# Redesigning a minibinder against FtsQ

The surface this binder covers on FtsQ, a cell division protein from Acidithiobacillaceae, consists of an exposed β-strand edge, the loop that follows it and a neighbouring helix.

Target sequence: MVSVMRDYRHGQQPQHPAATLRKPPRPKAEAAPPKVRRAIPWRLYGRVLFGGIGISALAWGGWMGWNWVREPQVMPISTLTISGISARIPLPEVNAALRPYVGQGFLWIHPDQVRRAIDALPWVADAEVRRVWPDRLQIRIKSYTPVARWLSGAGQMVDGQGQVFSVPPRQVPAGLPNLEGPADSGSELIAQLATFNGIVAPLGVKVTSLQEDRRGGWRCILSNQVRLLLGSENILPALKRWVAIAPQVKEYLVPGATMDLRYTNGFAVAMPAAATVSSQ

Starting binder: MSEEEKFKKVVKEFNKKLEKGEEIEIEVRSKGKIKLPNFLIDPDGKLDRNARLEGNKLIQDVD

This is the structural model for those sequences.
């Protein structure tokens, strides 16, 4: 017998029986087990973005503040003080040495460069350059004080401490005594110059030239143009003895005369050739 | 007294102090960038009429 087709409309959605309250038997394992890739909430993106904007604003504000402070016009130098100006200090050259630094701000100026530029000037023994916050530049100049000319080497003059220094030849002061000796003898010669001047002072003369040779022999020229040969031994006693006798022999104290004091109990006189004729 | 006469007096007194062997301090004051000091003996630019001498301190105001 042919089976009759039954048109059975079960178009009703199969309801979820009470068993549908149970978990489905089909695990989500085929759909990649890492459900650990939860979508990050957009509230977290908002926090990260807001934090990033805050950090960027601080960085941008800091960068803008840094650039603003670096502007040369923000901290201009408003006061320049130069101390130690004396007659020997070459003011036009100081002005020229400072010219490259005109318009530099407090933060950009290099005191060490300014100091070197001033140290290179004639007559400057030492220079100090300081920035004084907020807007002051201080320059202190110490000048050489020449006591004598130095004829032994590359230096041209010596100060009271025996320090040898050079200036342009046209700036050498007139009336300085001459010193000549070994390269390291500046302080020795200054001390000896002072000693000899003290010893000869009763005669109303000064030492105008003092020389020490390599063998330690001393000679000098006095302001009356008398030459003294002192040698290397018993120098001060011989000079003192000669000074005590010099008033008694004034007729021999003519310009160009040489007094040889290297003898123990006296001195020899050598007259200049032209003066030998006239002094007689 | 004109400003030129005041300036000449300051120059004269400045040079007199230097001839006496005194040390002088120069102070340059500016409202902005530091300008080169106009030295009274050898000025390289236009002199500032506001220079004055107070004891051993030469004060120069520049614009």
């Amino acid at each position: 017998m042919v089976s009759v087709m039954r048109d059975y409309r079960h178009g009703q959605q199969p309801q979820h029986p009470a068993a549908t309250l149970r978990k489905p038997p089909r695990p989500k394992a085929e759909a990649a087990p890492p459900k650990v890739r939860r979508a990050i909430p957009w509230r977290l993106y908002g926090r990260v973005l807001f934090g990033g904007i805050g950090i960027s604003a601080l960085a941008w504000g800091g960068w803008m503040g840094w650039n603003w402070v670096r502007e040369p016009q923000v901290m201009p130098i408003s006061t320049l003080t130069i101390s130690g100006i004396s007659a020997r200090i070459p003011l036009p050259e100081v002005n020229a040495a400072l010219r490259p630094y005109v318009g530099q701000g407090f933060l950009w100026i290099h005191p060490d460069q300014v100091r070197r530029a001033i140290d290179a000037l004639p007559w400057v023994a030492d220079a100090e350059v300081r920035r004084v916050w907020p807007d002051r530049l201080q320059i202190r100049i110490k000048s050489y004080t020449p006591v004598a000319r130095w004829l032994s080497g590359a230096g041209q003059m010596v100060d009271g401490q025996g320090q040898v220094f050079s200036v342009p030849p046209r700036q050498v002061p007139a009336g300085l005594p001459n010193l000549e000796g070994p390269a390291d003898s500046g302080s020795e010669l200054i001390a000896q110059l002072a000693t000899f001047n003290g010893i000869v002072a009763p005669l109303g003369v000064k030492v105008t030239s003092l020389q020490e040779d390599r063998r330690g022999g001393w000679r000098c020229i006095l302001s009356n143009q008398v030459r003294l040969l002192l040698g290397s031994e018993n120098i001060l006693p011989a000079l003192k003895r000669w000074v005590a006798i010099a008033p008694q022999v004034k007729e021999y104290l003519v310009p160009g005369a040489t007094m040889d004091l290297r003898y123990t109990n006296g001195f020899a006189v050598a007259m200049p050739a032209a003066a030998t004729v006239s002094s007689q | 007294m004109s400003e030129e006469e005041k300036f000449k007096k300051v120059v004269k007194e400045f040079n007199k102090k230097l001839e006496k062997g005194e040390e002088i301090e120069i102070e340059v004051r500016s409202k902005g960038k530091i300008k080169l000091p106009n030295f009274l003996i050898d000025p390289d630019g236009k002199l500032d009429r506001n220079a004055r001498l107070e004891g051993n301190k030469l004060i120069q105001d520049v614009d």

The binder has 63 residues, so every higher number below belongs to the target. Binder Ile26, Val28 and Ser30 form backbone hydrogen bonds with target Ile82, Leu80 and Ser78, while binder Leu18 covers the loop and Leu36 meets the helix. All structures here are predicted, and the binding verdicts are computed from them, not measured.

## S30N and I34L

How do S30N and I34L look for binding? Unremarkable, with predicted binding about the same.

Asn30 keeps the hydrogen bond to target Ser78, which uses only backbone atoms. Leu34 still touches Ile77 and reaches Leu80, but loses its backbone bond to Ile77, and binder Leu36 leaves Arg99. The starting design remains the current lead.

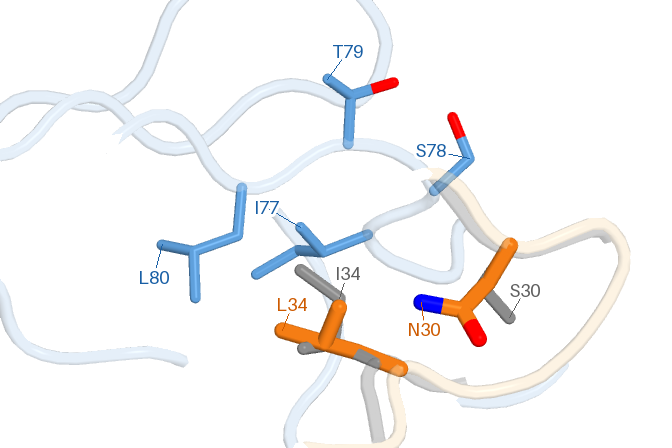
S30N and I34L beside target Ile77 to Leu80, with old side chains gray, new ones orange and target residues blue. Throughout, dashed lines are the polar contacts of just the one model drawn; the text goes by what most predictions agree on, which may be fewer bonds.

## G32I and F39A

How is the favourability of binding affected by G32I and F39A? It is predicted to go down.

Ile32 finds no lasting contact, and trimming Phe39 to alanine removes the ring that lay against target Asn95. Binder Phe14 also loses Leu91, and gains elsewhere apparently fail to compensate.

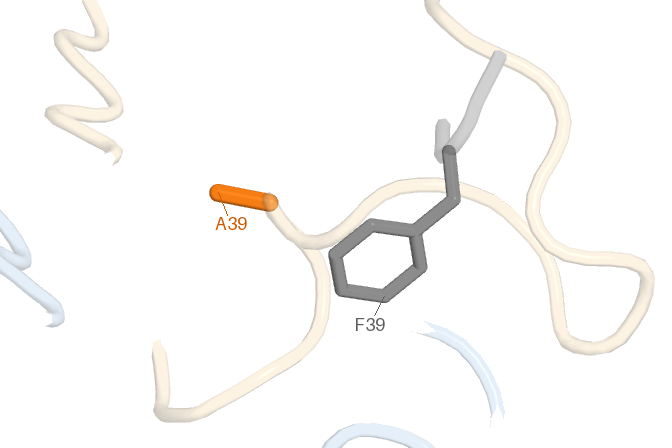
F39A, with the old binder laid onto the new pose and no target residue near enough to draw.

## L18R and R29K

What do L18R and R29K do to affinity? They lower it, in the prediction.

Leu18 rests against target Ser86 and Ala87, whereas Arg18 hydrogen-bonds to their backbones and that of Ile89. Those bonds may not repay the cost of taking a charged group out of water, and binder Phe14 again loses Leu91. Position 29 stays peripheral.

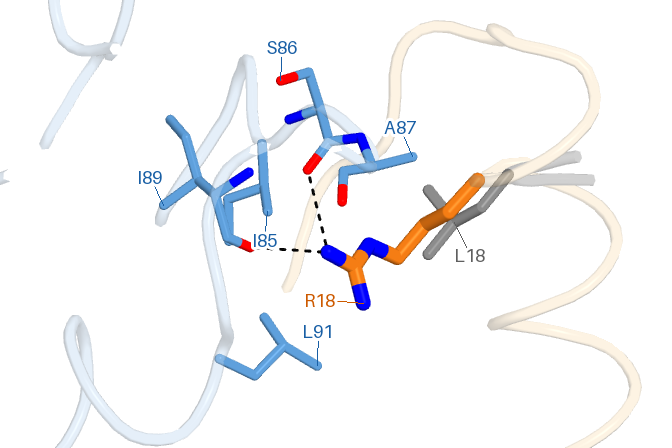
L18R among target Ile85, Ser86, Ala87, Ile89 and Leu91.

## E23D and F39M

Do E23D and F39M weaken or strengthen the association? Neither, as modelled.

Asp23 gives up only a faint contact with the target loop. Met39 merely grazes Leu91 and Asn95, but binder Leu36 picks up Asn95 and Ile24 adds a backbone bond to Gly84, perhaps evening things out. Neither substitution is kept.

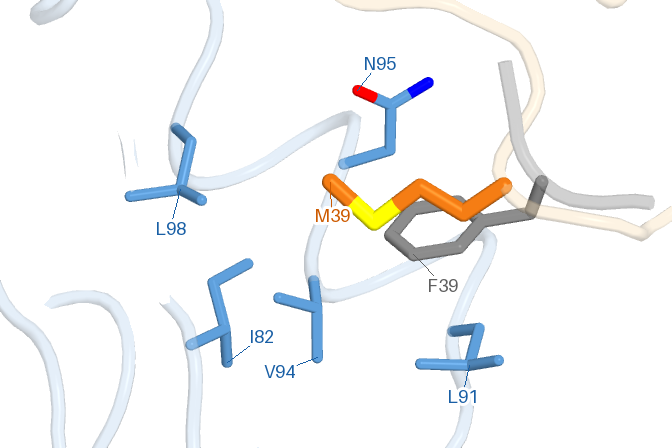
F39M near target Ile82, Leu91, Val94, Asn95 and Leu98.

## L18F and L36M

Do L18F and L36M affect how the binder binds? They don't appear to in the prediction.

The larger Phe18 adds target Ile85 to its loop contacts, while Met36 keeps Arg99 but loses Val102. One hydrophobic gain may cancel the other's loss, and the current lead stays.

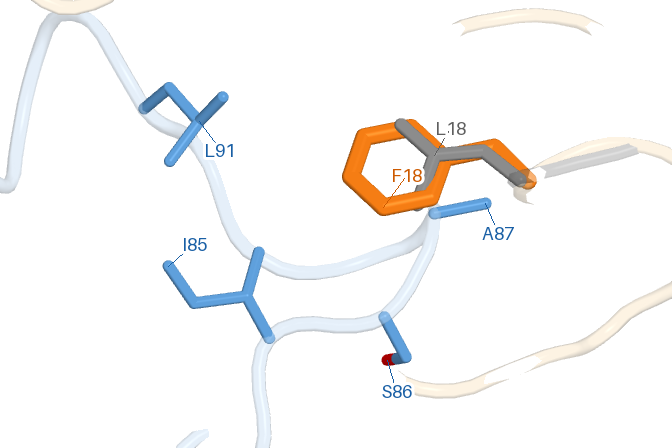
L18F beside target Ile85, Ser86, Ala87 and Leu91.

## I26V and I34L

How do I26V and I34L look for binding? Promising: predicted binding improves.

Val26, a carbon smaller than isoleucine, preserves the backbone bond to target Ile82 and the contact with Ile85. Leu34 now spreads across Ile77, Ser78 and Leu80 while retaining its backbone bond, and binder Leu36 gains Asn95. Fuller packing is a plausible cause, but I34L brought no gain alongside S30N, so neither substitution can take sole credit. This design becomes the current lead.

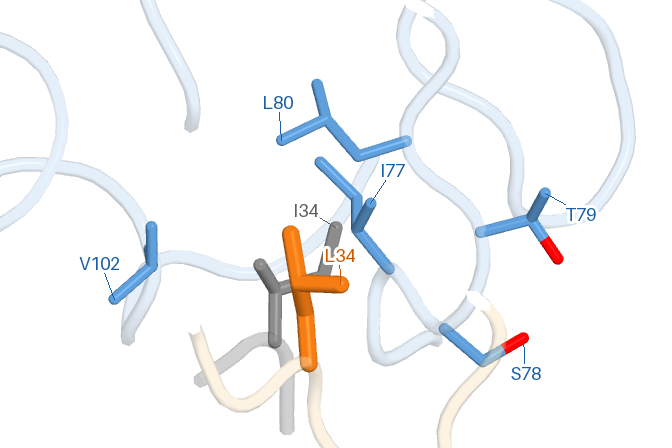
I34L with target Ile77 to Leu80 and Val102.

## E4K and I41L

How does the favourability of binding respond to E4K and I41L? It is computed to go up.

Position 4, in the binder's first helix, reverses charge without engaging the target. Leu41 drops the contact Ile41 made with target Pro92, binder Leu34 loses its backbone bond to Ile77, and Phe39 leaves Asn95. The contacts don't explain the improvement. Both substitutions join the current lead.

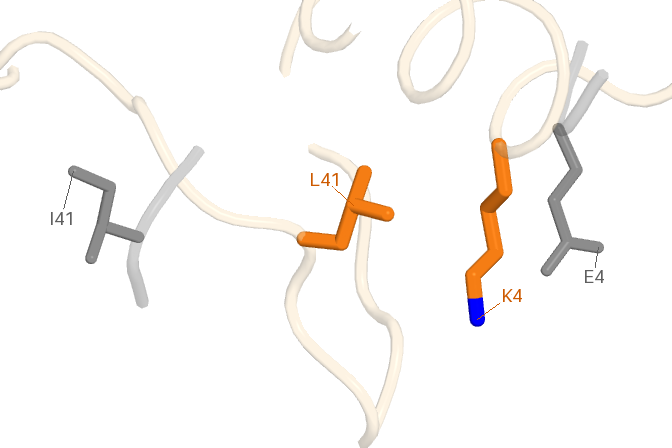
E4K and I41L, with the old binder laid onto the new pose and no target residue near enough to draw.

## E27D and S30A

What do E27D and S30A do to affinity? They are predicted to lower it.

In the current lead, Glu27 lies against target Thr79, hydrogen-bonds to Thr81 and forms a salt bridge with Arg136. Asp27 has the same charge but keeps only the Thr81 bond, probably because it is too short. Ala30 preserves the backbone pairing with Ser78.

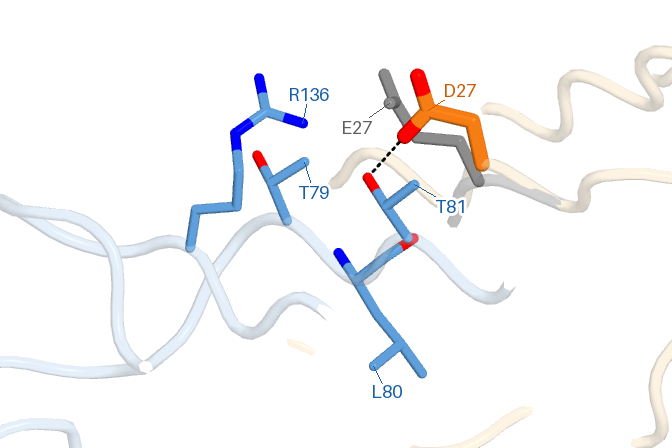
E27D with target Thr79, Leu80, Thr81 and Arg136.

## L18F and L36I

Do L18F and L36I weaken or strengthen the association? They weaken it greatly, as modelled.

Leu36 in the current lead spans target Asn95, Leu98, Arg99 and Val102. Isoleucine, which branches closer to the backbone, trades Arg99 for Leu80. Phe18 adds Pro90, but binder Phe14 loses Leu91 and Glu27 loses its Thr81 bond. L18F was tolerated earlier with L36M, so Ile36 or the changed background may be responsible.

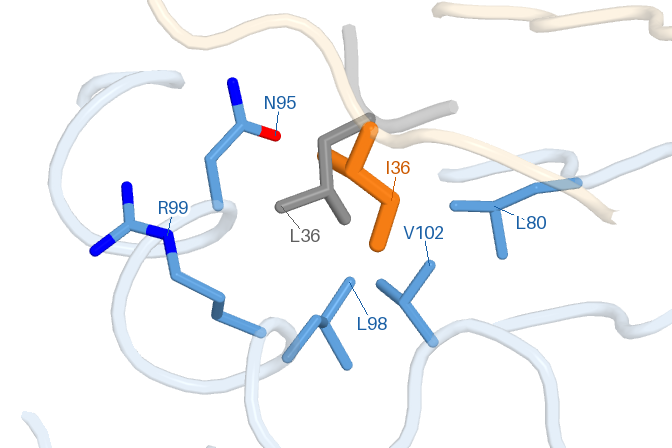
L36I among target Leu80, Asn95, Leu98, Arg99 and Val102.

## L18Y and E22N

Do L18Y and E22N affect binding? They seem to: predicted binding weakens sharply.

Tyr18 adds contact with target Pro90 and a hydrogen bond to the Ser86 backbone, while position 22 still only skims the loop. Binder Phe14 loses Leu91, as in every weaker design altered at position 18. A bulky residue here may gain its own contacts at its neighbour's expense.

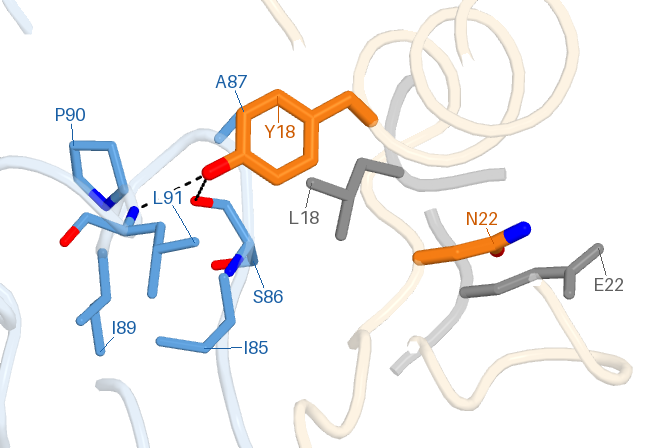
L18Y and E22N near target Ile85, Ser86, Ala87, Pro90 and Leu91.

## E22Y and L36N

How do E22Y and L36N look for binding? Poor; predicted binding deteriorates.

Tyr22 is as marginal as the glutamate it replaces. Asn36 is roughly leucine's size but polar, and it abandons target Leu98 and Val102 while only brushing Asn95 and Arg99. Uncovering this hydrophobic patch is the likely cost.

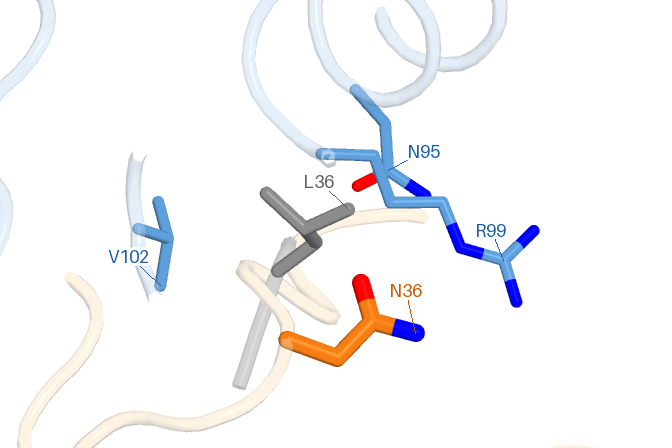
L36N by target Asn95, Arg99 and Val102, with the old binder laid onto the new pose.

## E27D and L36M

How is the favourability of binding affected by E27D and L36M? The computed favourability goes down.

Asp27 again loses target Thr79 and Arg136, and Met36 gains Leu80 but gives up Leu98 and Arg99. Both designs with Asp27 fare worse, which suggests that reach matters, though neither tests it alone.

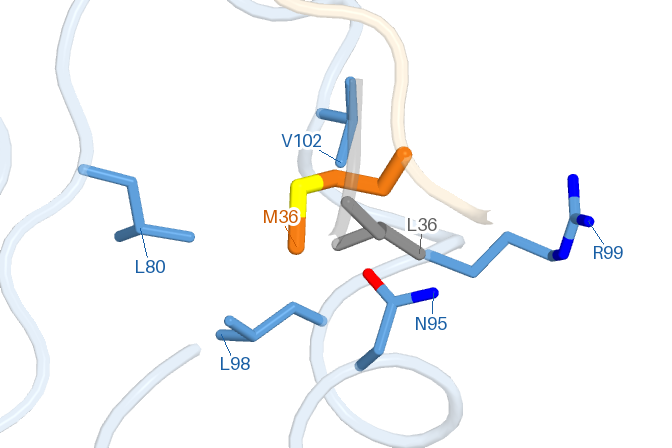
L36M among target Leu80, Asn95, Leu98, Arg99 and Val102.

## E23K and K35E

What do E23K and K35E do to affinity? They are expected to reduce it.

Both reverse a charge in a binder loop. Glu23 sits against target Gly84, whereas Lys23 only grazes Ile85, Ser86 and Ser143, and Glu35 loses a light touch on Val102. Neither original residue forms a salt bridge with the target, so the harm may be indirect: binder Phe14 leaves Leu91 and Pro37 leaves Ile82.

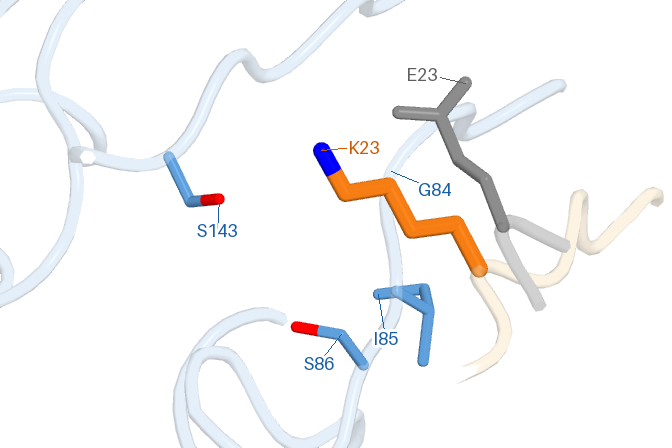
E23K near target Gly84, Ile85, Ser86 and Ser143.

## E27Y and S30Q

Do E27Y and S30Q weaken or strengthen the association? They are predicted to weaken it severely.

Tyr27 still covers target Thr79, but the uncharged ring makes neither the Thr81 hydrogen bond nor the Arg136 salt bridge. Gln30 keeps the backbone bond to Ser78, making position 27 the likelier cause.

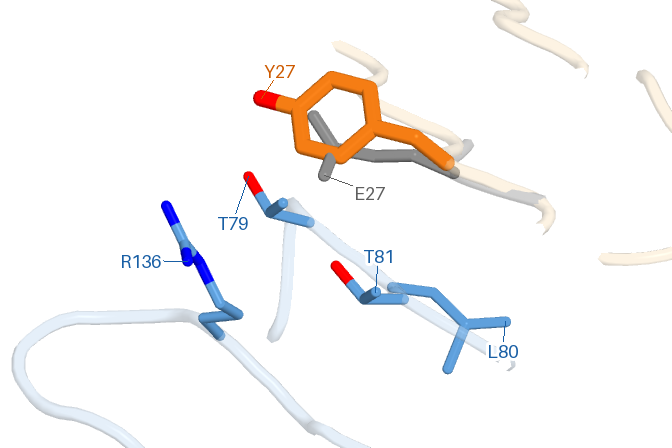
E27Y with target Thr79, Leu80, Thr81 and Arg136.

## S30D and L34F

Do S30D and L34F affect binding? They seem to: modelled binding is far weaker.

Leu34 nestles among target Ile77, Leu80 and Val102, whereas Phe34 hardly reaches Ile77, suggesting that the rigid ring fits poorly. Asp30 retains its backbone bond, although its new charge could also contribute.

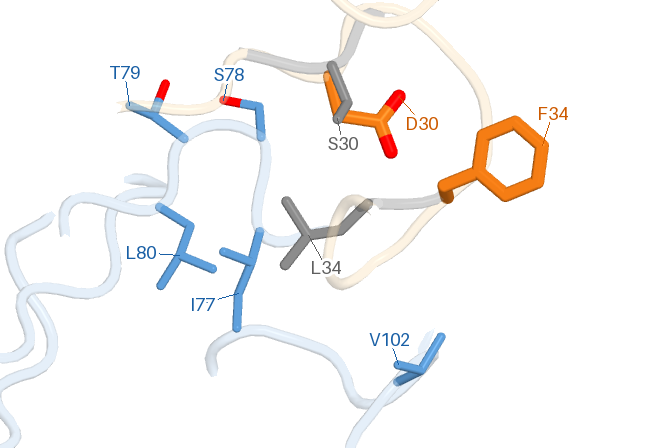
S30D and L34F beside target Ile77 to Leu80 and Val102.

## E4K, I26V, I34L and I41L together

The best design carries these four substitutions. It is predicted to bind far better than the start, and its interface is modelled with confidence.

Final binder: MSEKEKFKKVVKEFNKKLEKGEEIEVEVRSKGKLKLPNFLLDPDGKLDRNARLEGNKLIQDVD

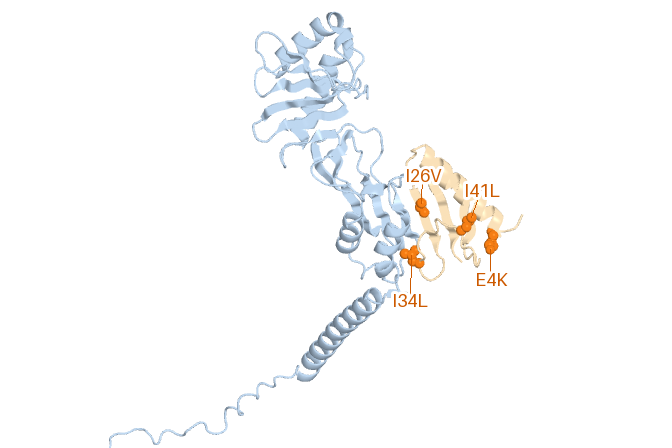
The final complex, with the target pale blue, the binder pale orange and the substituted side chains as orange spheres.

## What FtsQ wants from a binder

The predictions favour backbone pairing along the target's strand edge through binder positions 24, 26, 28 and 30. At position 27 they favour glutamate, an acid long enough to reach both target Thr81 and Arg136.

Around that strand, they prefer medium-sized aliphatic side chains: Val26 against target Ile85, Leu18 over Ile85 to Ala87, Leu34 among Ile77, Leu80 and Val102, and Leu36 along the helix. Binder Phe14 and Phe39 cover Leu91, and Pro37 covers Ile82.

Because substitutions came in pairs, advice on single positions is inferred. The predictions argue against shortening or neutralising Glu27, placing a ring at 34, using asparagine or isoleucine at 36, putting arginine or tyrosine at 18, or cutting Phe39 down to alanine. Extra contacts at one position are no guarantee of better predicted binding when others nearby are lost.